A nanobody on the surface of an NTP transferase domain

The surface covered by this nanobody is a largely nonpolar patch, bordered by acidic side chains, where helices, strands and loops meet. It belongs to an NTP transferase domain-containing protein from the Bacteroidota/Chlorobiota group. All structures and changes in binding described here are computational predictions, not experimental observations.

Target sequence: MKAQTGVVILAGGRSERMKYPKCYLQIRGQTFAEAIATAYADAGFPAVGLVIRREYTSGEWEQHFQTVMTRLAFAHILDTDAGRFYSVRSGLTTFADADFCFIHNVDNPVISTTTIQTLWQNRAMNGYTECRHKGRGGHPILLSRPVIHRIIEMKQTECNLRDVLRGFAKNTVNVDSADVLRNINTADDYRHLVDSYNP

Starting nanobody sequence: EVQLQASGGGLVQAGGSLRLSCAASRSISRILAMGWYRQAPGKQRELVASIFNNGVTIYPDSVKGRFAISRDNAENTVYLQMNSLKPEDTAVYYCNTRTLWGTEFWGQGTQVTVSS

The two are predicted to dock like this:
Amino acid sequence: MKAQTGVVILAGGRSERMKYPKCYLQIRGQTFAEAIATAYADAGFPAVGLVIRREYTSGEWEQHFQTVMTRLAFAHILDTDAGRFYSVRSGLTTFADADFCFIHNVDNPVISTTTIQTLWQNRAMNGYTECRHKGRGGHPILLSRPVIHRIIEMKQTECNLRDVLRGFAKNTVNVDSADVLRNINTADDYRHLVDSYNP
Amino acid sequence: EVQLQASGGGLVQAGGSLRLSCAASRSISRILAMGWYRQAPGKQRELVASIFNNGVTIYPDSVKGRFAISRDNAENTVYLQMNSLKPEDTAVYYCNTRTLWGTEFWGQGTQVTVSS
Repeated sequence: MKAQTGVVILAGGRSERMKYPKCYLQIRGQTFAEAIATAYADAGFPAVGLVIRREYTSGEWEQHFQTVMTRLAFAHILDTDAGRFYSVRSGLTTFADADFCFIHNVDNPVISTTTIQTLWQNRAMNGYTECRHKGRGGHPILLSRPVIHRIIEMKQTECNLRDVLRGFAKNTVNVDSADVLRNINTADDYRHLVDSYNP
Repeated sequence: EVQLQASGGGLVQAGGSLRLSCAASRSISRILAMGWYRQAPGKQRELVASIFNNGVTIYPDSVKGRFAISRDNAENTVYLQMNSLKPEDTAVYYCNTRTLWGTEFWGQGTQVTVSS
């Protein structure tokens, strides 16, 4: 039973290169946010939250947001142009009493249940676990309770998450799937992703 | 076991209104979302409305603009105001809560019948 482990999907970035909110881009009939949430739920982690900018929850984006929310436990809506650390802290506040929490960037929309379970099986009790393929990557990550607490208690918003994590033990898990390296940042990235799933 | 009790159903003419309420038999800690689903005979259960602890509400197109979900924060009670009812809204309406860790609690339902 994995009832005390959360998942935070980070979609708080501005998507400047894409000109479109990445969380709403689609792959095989699901938005990126839905696809990630489904993979975690299928791996036994249904407590999935989304950190998203307010501008992507209304107006022309309202219907997309409504659809995504049918798959999620909650959303943290950001009102400011905050950095990655602030987004992580915001998402973690709901999981303050969790044993562990996954952090997953929305720009990495494909992950297998095998990869998720491998991270879980190699979880650090007083640190964090990162995922790599052939030495590259470093995400998604799985945080332990001490790390979650450290992040939530910090008052600074301009921190670098990597610097905070440096104070904790790190487990590194190498996985066979190259999907952990597939980050969607440009229209060309997205086109290549869609073409790879065109049977 | 926590039980959710839905009430307020009944028979109503098309164009009419009903207000459903749902209360828990005891406190449920860490509720993140409360909602209403419906199931007509021979059909799959479908979402009607959902409200999250941050105030976000979700409605499918079939009821948007006609139904309104609300909650009483102090008593963990959820309400569904149903206006401009149509015969197609005839169903058993179930309330639901979802907790932080994905646990769901379901009510036994209340019948809504809309005559033409």

Residues are numbered sequentially along each chain, not by an antibody scheme. The nanobody's CDR2 lies against the target helix bearing Phe65, Gln66 and Met69 and the strand bearing Phe74 and Ala75. CDR3 reaches the target's Phe95 and its neighbours, while CDR1 meets Ala73, Phe74 and Asp97. All mutations are in the nanobody, and each mutant is compared with the parent sequence, the best design up to that point.

A mutant combining Asn54 to Ala and Ile58 to Gln in CDR2 with Leu100 to Tyr in CDR3 ranks far lower. In the parent, Asn54 hydrogen-bonds to the backbone of the target's Ala75, Ile58 rests against Gln66 and Met69, and Leu100 touches Phe95. The mutant has no reliably modelled binding position, so the loss cannot be traced to one mutation.

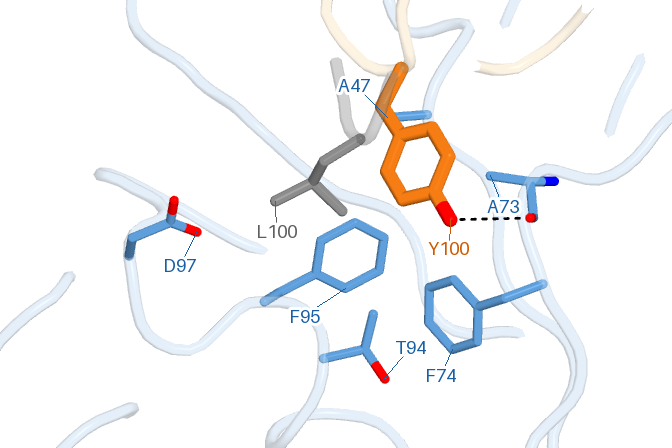
Leu100 to Tyr near the target's Phe74, Thr94 and Phe95, with the old side chain gray, the new one orange and target residues blue. Throughout, dashed lines are the polar contacts of just the one model drawn; only those that persist from model to model count as bonds in the text.

Thr57 to Leu, in CDR2, leaves the ranking about level. The backbone hydrogen bond from this position to the target's Gln66 fades to a marginal contact, while the nanobody's Leu100 picks up Thr94. The larger side chain finds nothing substantial to rest on, and the parent sequence stays.

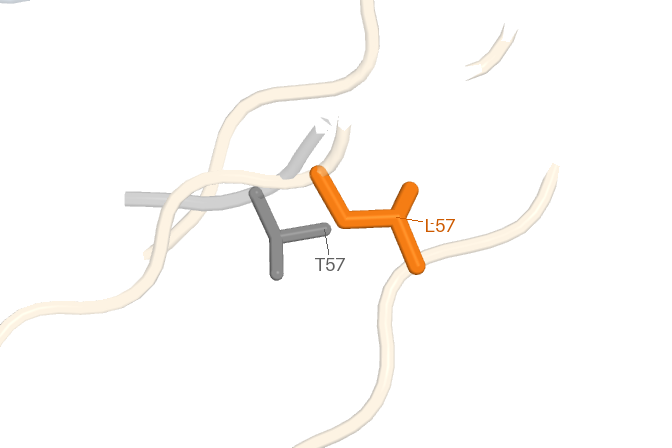
Thr57 to Leu, with no target residue near enough to be drawn.

Arg98 to Ile, in CDR3, is expected to hurt binding severely. Arginine hydrogen-bonds to the backbone of the target's Leu72, which the shorter, nonpolar isoleucine side chain cannot do. The mutant cannot be placed on the target with confidence, suggesting that the reach or polarity of arginine matters here.

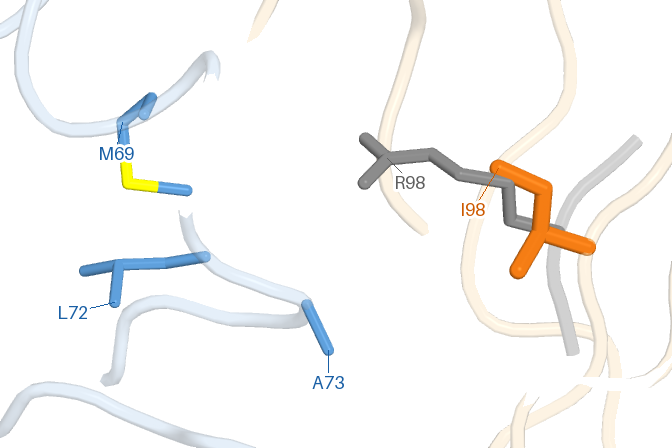
Arg98 to Ile beside the target's Met69, Leu72 and Ala73.

With Arg30 to Met in CDR1, together with Arg98 to Glu and Leu100 to His, the modelled interface deteriorates sharply. The mutations remove the charge that pairs with the target's Asp97, reverse the charge near Leu72 and put a polar ring by Phe95. No dependable complex emerges to separate their effects.

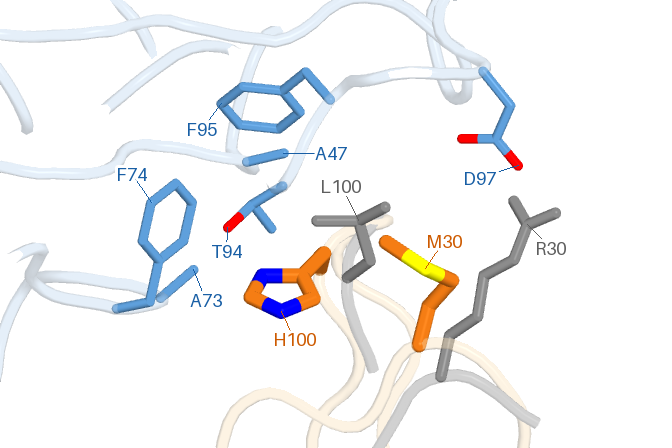
Leu100 to His and Arg30 to Met, laid onto the parent's pose, near the target's Phe74, Phe95 and Asp97.

Leu32 to Ile in CDR1, Val56 to Ala and Leu100 to Glu together also rank much lower. The original residues all make nonpolar contacts, with the target's Ala73 and Phe74, with Phe65 and with Phe95, respectively. A carboxylate beside Phe95 and near Asp97 is a plausible liability, but the mutant's placement is too uncertain to show it.

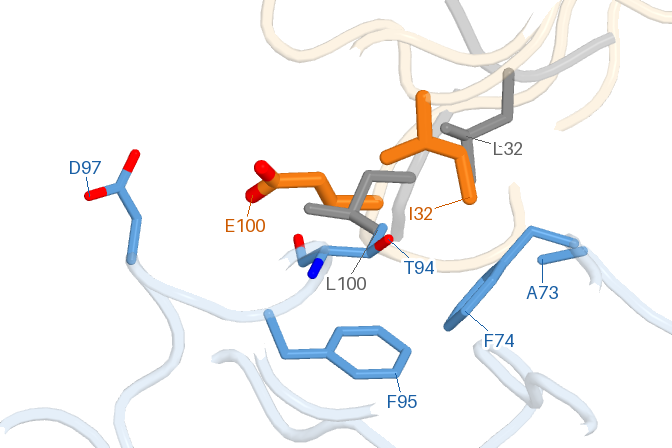
Leu100 to Glu and Leu32 to Ile near the target's Ala73, Phe74, Phe95 and Asp97.

Arg30 to Ile alone is expected to make little difference. The salt bridge to the target's Asp97 disappears and isoleucine finds no lasting partner, while the nanobody's Leu100 adds contacts with Phe74 and Thr94. Salt bridges at the rim of an interface compete with water and often contribute little, which may apply here. The parent sequence keeps its arginine.

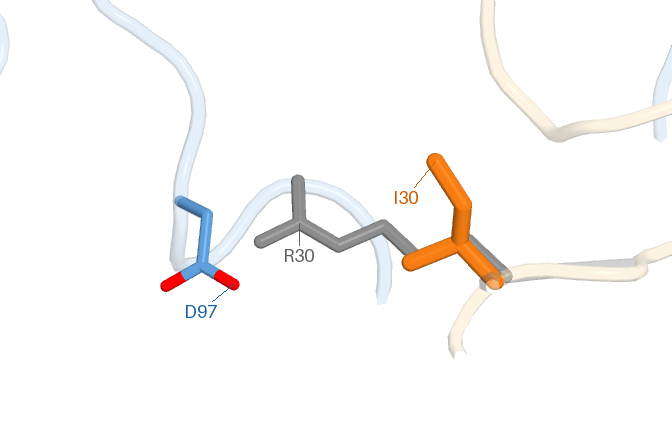
Arg30 to Ile opposite the target's Asp97.

The combination of Asn54 to Lys, Tyr59 to Arg and Arg98 to Tyr is expected to hurt greatly. These positions originally hydrogen-bond to the target's Ala75, Gln66 and Leu72, and the mutant has no trustworthy bound arrangement. Losing Arg98 could be enough, given the isoleucine result, though the other mutations may contribute.

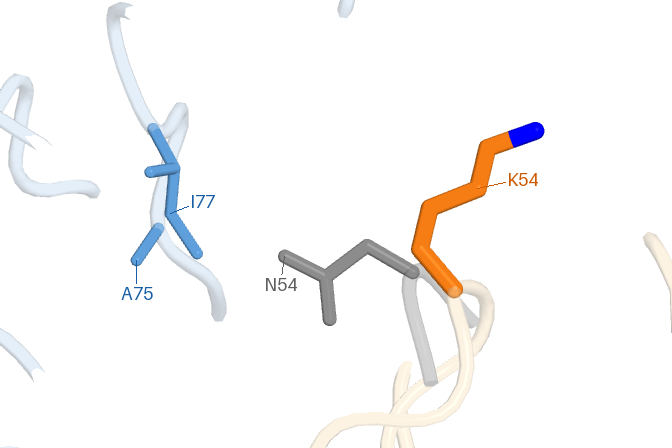
Asn54 to Lys, laid onto the parent's pose, beside the target's Ala75 and Ile77.

Val56 to Ile, in CDR2, improves the modelled interface. Valine touches the target's Phe65, whereas isoleucine, one carbon larger, reaches Ile77 as well. In CDR3, Leu100 gains Thr94 and Trp101 gains Gly6. The likely benefit is fuller coverage of a nonpolar patch between helix and strand, with the branched shape preserved. This mutant becomes the parent sequence.

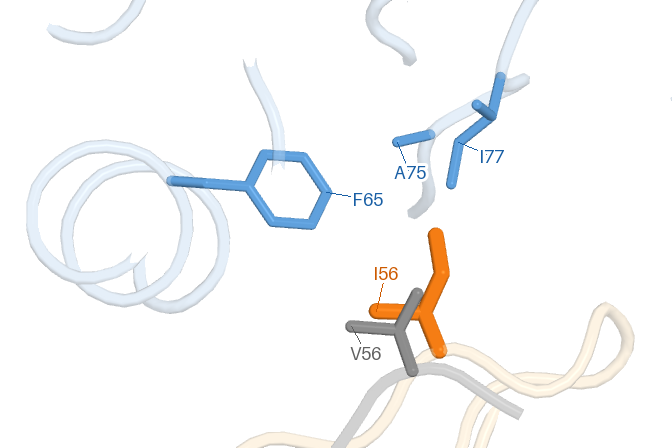
Val56 to Ile among the target's Phe65, Ala75 and Ile77.

Phe52 to Tyr, also in CDR2, ranks about the same as the new parent. Either ring lies against the target's Met69 and Phe74, and the added hydroxyl forms no hydrogen bond to the target in this model. The mutation is tolerated but not kept.

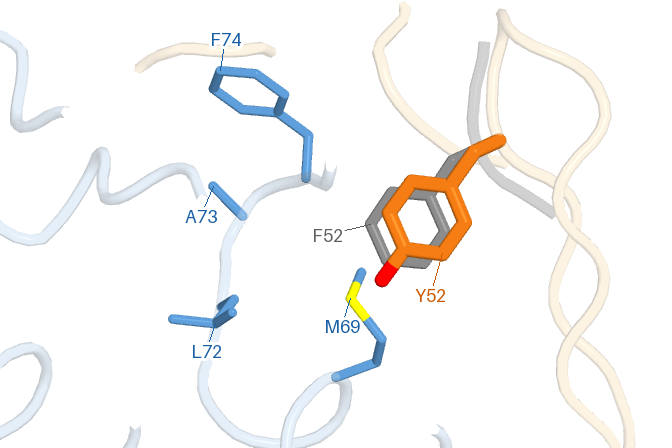
Phe52 to Tyr beside the target's Met69, Leu72, Ala73 and Phe74.

A mutant carrying Arg30 to Leu, Ile56 to Val and Leu100 to Phe ranks far lower. It gives up the salt bridge to the target's Asp97, removes the carbon that reaches Ile77 and puts a ring where leucine meets Thr94 and Phe95. Its position on the target is unresolved.

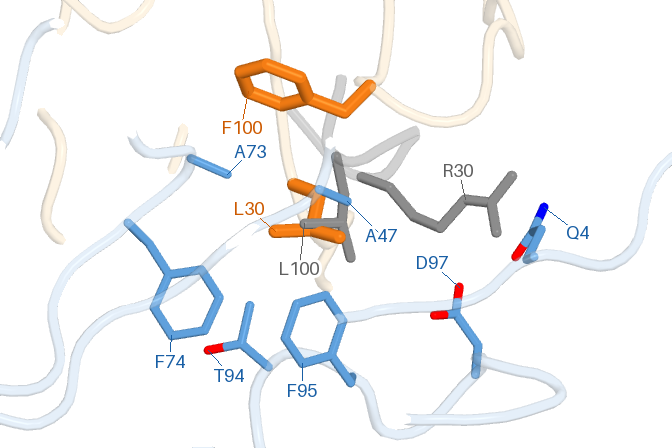
Leu100 to Phe and Arg30 to Leu near the target's Phe74, Thr94, Phe95 and Asp97.

When Leu100 to Phe is made alone, the modelled interface again deteriorates severely, with no credible complex. This mutation could therefore account for the preceding result by itself. Since both side chains are hydrophobic, shape is the likelier issue: the space by the target's Thr94 and Phe95 seems to suit a branched aliphatic group better than a broad, rigid ring.

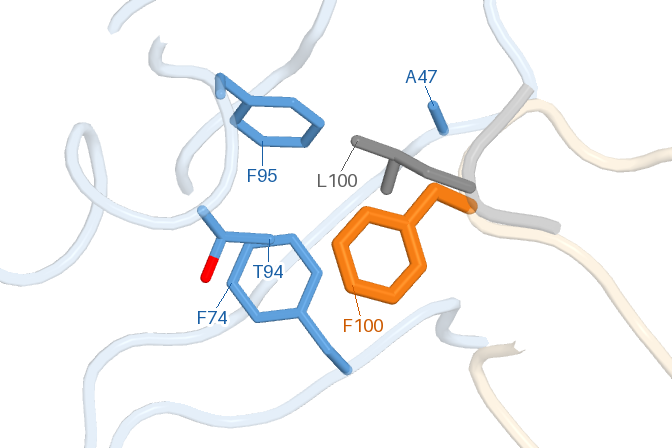
Leu100 to Phe among the target's Ala47, Phe74, Thr94 and Phe95.

Leu32 to Thr is expected to help. Leucine's nonpolar contacts with the target's Ala73 and Phe74 give way to a hydrogen bond to the backbone of Ala73. Elsewhere the nanobody's Ile56 gains Met69 and Trp101 loses Gly6. A small hydroxyl-bearing residue may suit this spot because the target presents polar backbone atoms there. Thr32 joins Ile56 in the parent sequence.

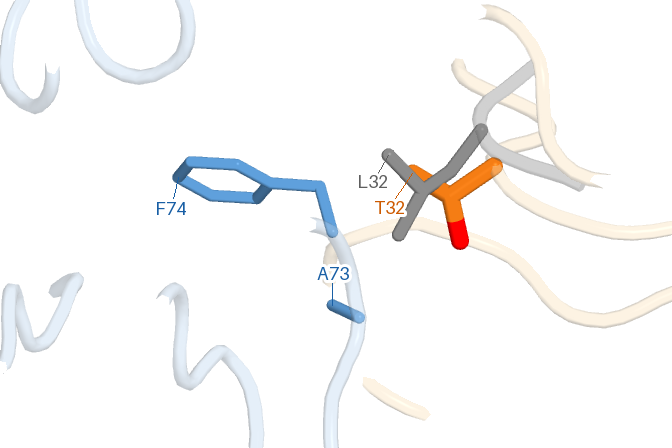
Leu32 to Thr next to the target's Ala73 and Phe74.

Making Ile56 to Val, Thr57 to Ser and Arg98 to Glu together lowers the ranking steeply. Valine keeps the target's Phe65 but loses Met69 and Ile77, and serine only grazes Gln66, without the former backbone hydrogen bond. Glu98 has no stable contact, although Arg98 itself only brushes Thr70 and Leu72 in this parent. Any importance of that arginine may thus be partly indirect, perhaps through charge or loop shape.

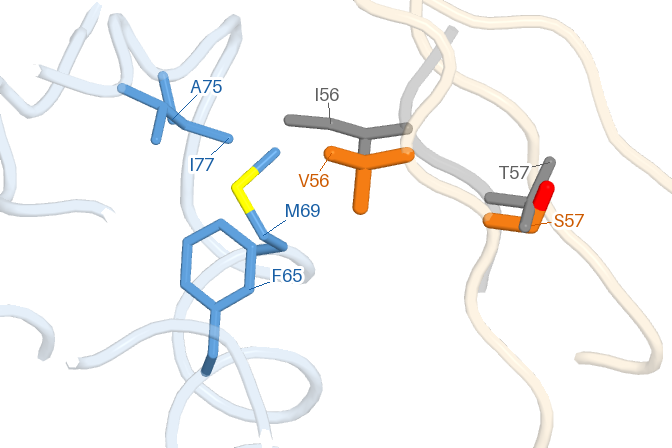
Ile56 to Val and Thr57 to Ser, with the target's Phe65, Met69, Ala75 and Ile77.

Trp101 to Thr, in CDR3, is expected to hurt badly. The indole spans the target's Gln4, Thr5, Ala47, Phe95 and Ala98, bridging segments far apart in sequence. Threonine is much too small to cover that area, and the model no longer settles on a binding position. The tryptophan appears to be an anchor.

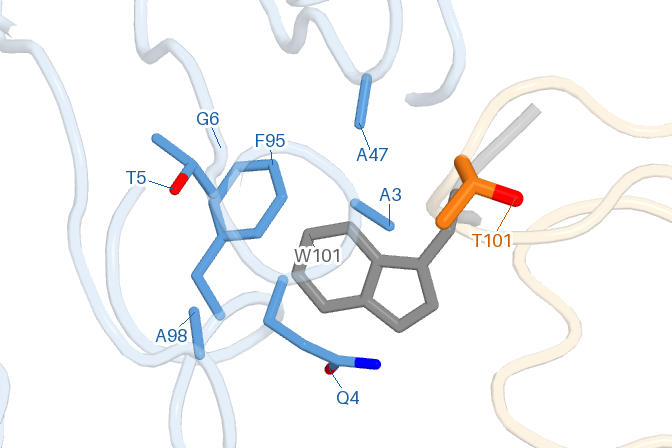
Trp101 to Thr among the target's Gln4, Thr5, Ala47, Phe95 and Ala98.

The modelled interface deteriorates greatly under Asn54 to Ser, Ile56 to Ala and Thr57 to Ile. Serine touches the target's Ala75 without hydrogen-bonding to it, alanine retains only Phe65, and Ile57 loses hold of Gln66. Shrinking residue 56 is a reasonable suspect, given the benefit of enlarging it, but this mutant does not isolate it.

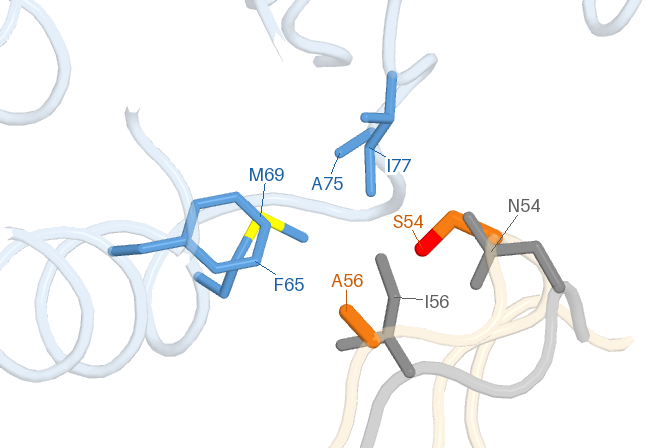
Ile56 to Ala and Asn54 to Ser, with the target's Phe65, Met69, Ala75 and Ile77.

Phe52 to Tyr and Asn54 to Ser, combined with Thr103 to Glu in CDR3, rank higher. Tyrosine keeps the ring's contacts with the target's Met69 and Ala73 and now hydrogen-bonds to the backbone of Met69 and Leu72. Ser54 gives up the bond to Ala75, and residue 103 has no persistent target contact before or after. The new hydrogen bonds are an attractive explanation, but tyrosine alone was neutral in an earlier parent, so credit stays with the combination. All three mutations are carried forward.

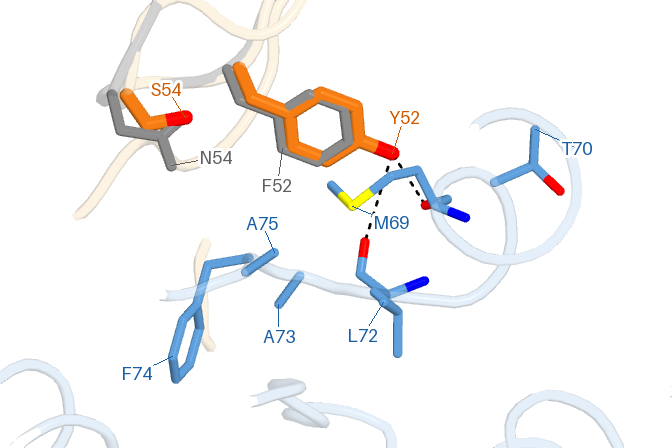
Phe52 to Tyr and Asn54 to Ser beside the target's Met69, Leu72, Ala73 and Ala75.

Tyr52 to Ala, Ile58 to Leu and Leu100 to Arg give a mutant that ranks much lower. It removes the ring and hydroxyl by the target's Met69, alters the branching against Gln66 and Met69, and introduces a charge where leucine meets Phe74, Thr94 and Phe95. With no convincing complex, the share of each is unknown.

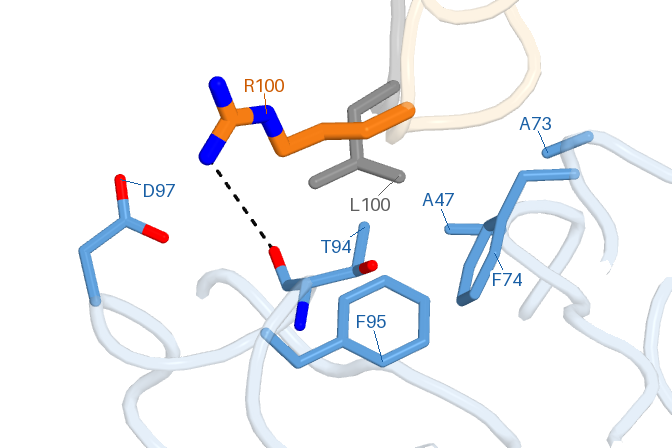
Leu100 to Arg near the target's Phe74, Thr94, Phe95 and Asp97.

Thr57 to Leu, made in the current parent, leaves the modelled interface essentially as good as before. Both residues merely skim the target's Gln66, consistent with a side chain that has little part in recognition. Threonine is retained.

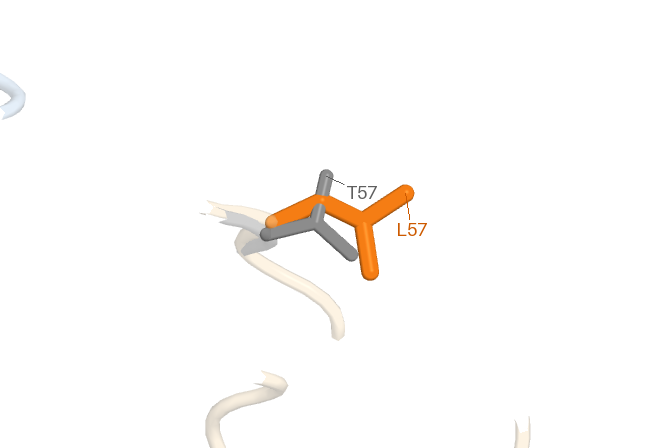
Thr57 to Leu, with no target residue within drawing distance.

The best design overall carries Leu32 to Thr, Phe52 to Tyr, Asn54 to Ser, Val56 to Ile and Thr103 to Glu. It ranks far higher than the starting nanobody, and its interface is predicted with confidence.

Final nanobody sequence: EVQLQASGGGLVQAGGSLRLSCAASRSISRITAMGWYRQAPGKQRELVASIYNSGITIYPDSVKGRFAISRDNAENTVYLQMNSLKPEDTAVYYCNTRTLWGEEFWGQGTQVTVSS

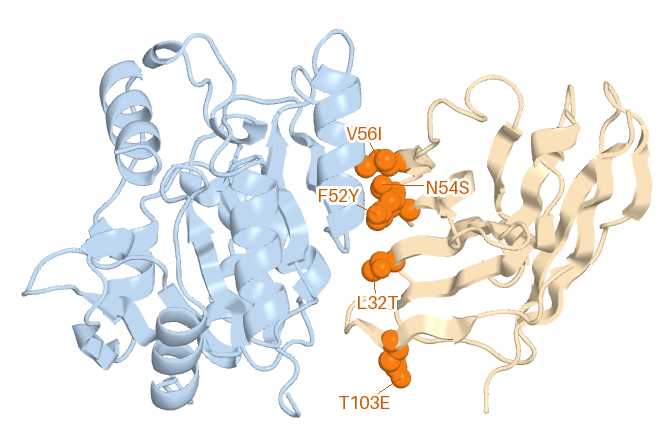
The final complex, with the target pale blue, the nanobody pale orange and side chains that differ from the start as orange spheres.

For this target, the predictions favor closely fitted nonpolar side chains with hydrogen bonds to exposed backbone beside them. In CDR3 they favor a large aromatic Trp101 over the target's Ala47, Phe95 and Ala98, and an aliphatic Leu100 against Phe74, Thr94 and Phe95. In CDR2 they favor Ile56 across the target's Phe65, Met69 and Ile77 and, in combination with Ser54 and Glu103, Tyr52 bonding to the backbone of Met69 and Leu72. Ile58 remains against Gln66 and Met69, though it is never tested alone. The nanobody's position 32 prefers the smaller threonine to leucine beside Ala73, although its hydrogen bond gives way to simple contact in the final model.

Positions 30 and 57 of the nanobody each tolerate an aliphatic substitute, and the hydrogen bond from Asn54 appears dispensable. The clearest things to avoid are shrinking Trp101, putting phenylalanine at 100 and replacing Arg98, whose importance the final contacts do not explain. Polar or charged residues at 100 and alanine at 56 also accompany large predicted losses, but only in mutants with other changes.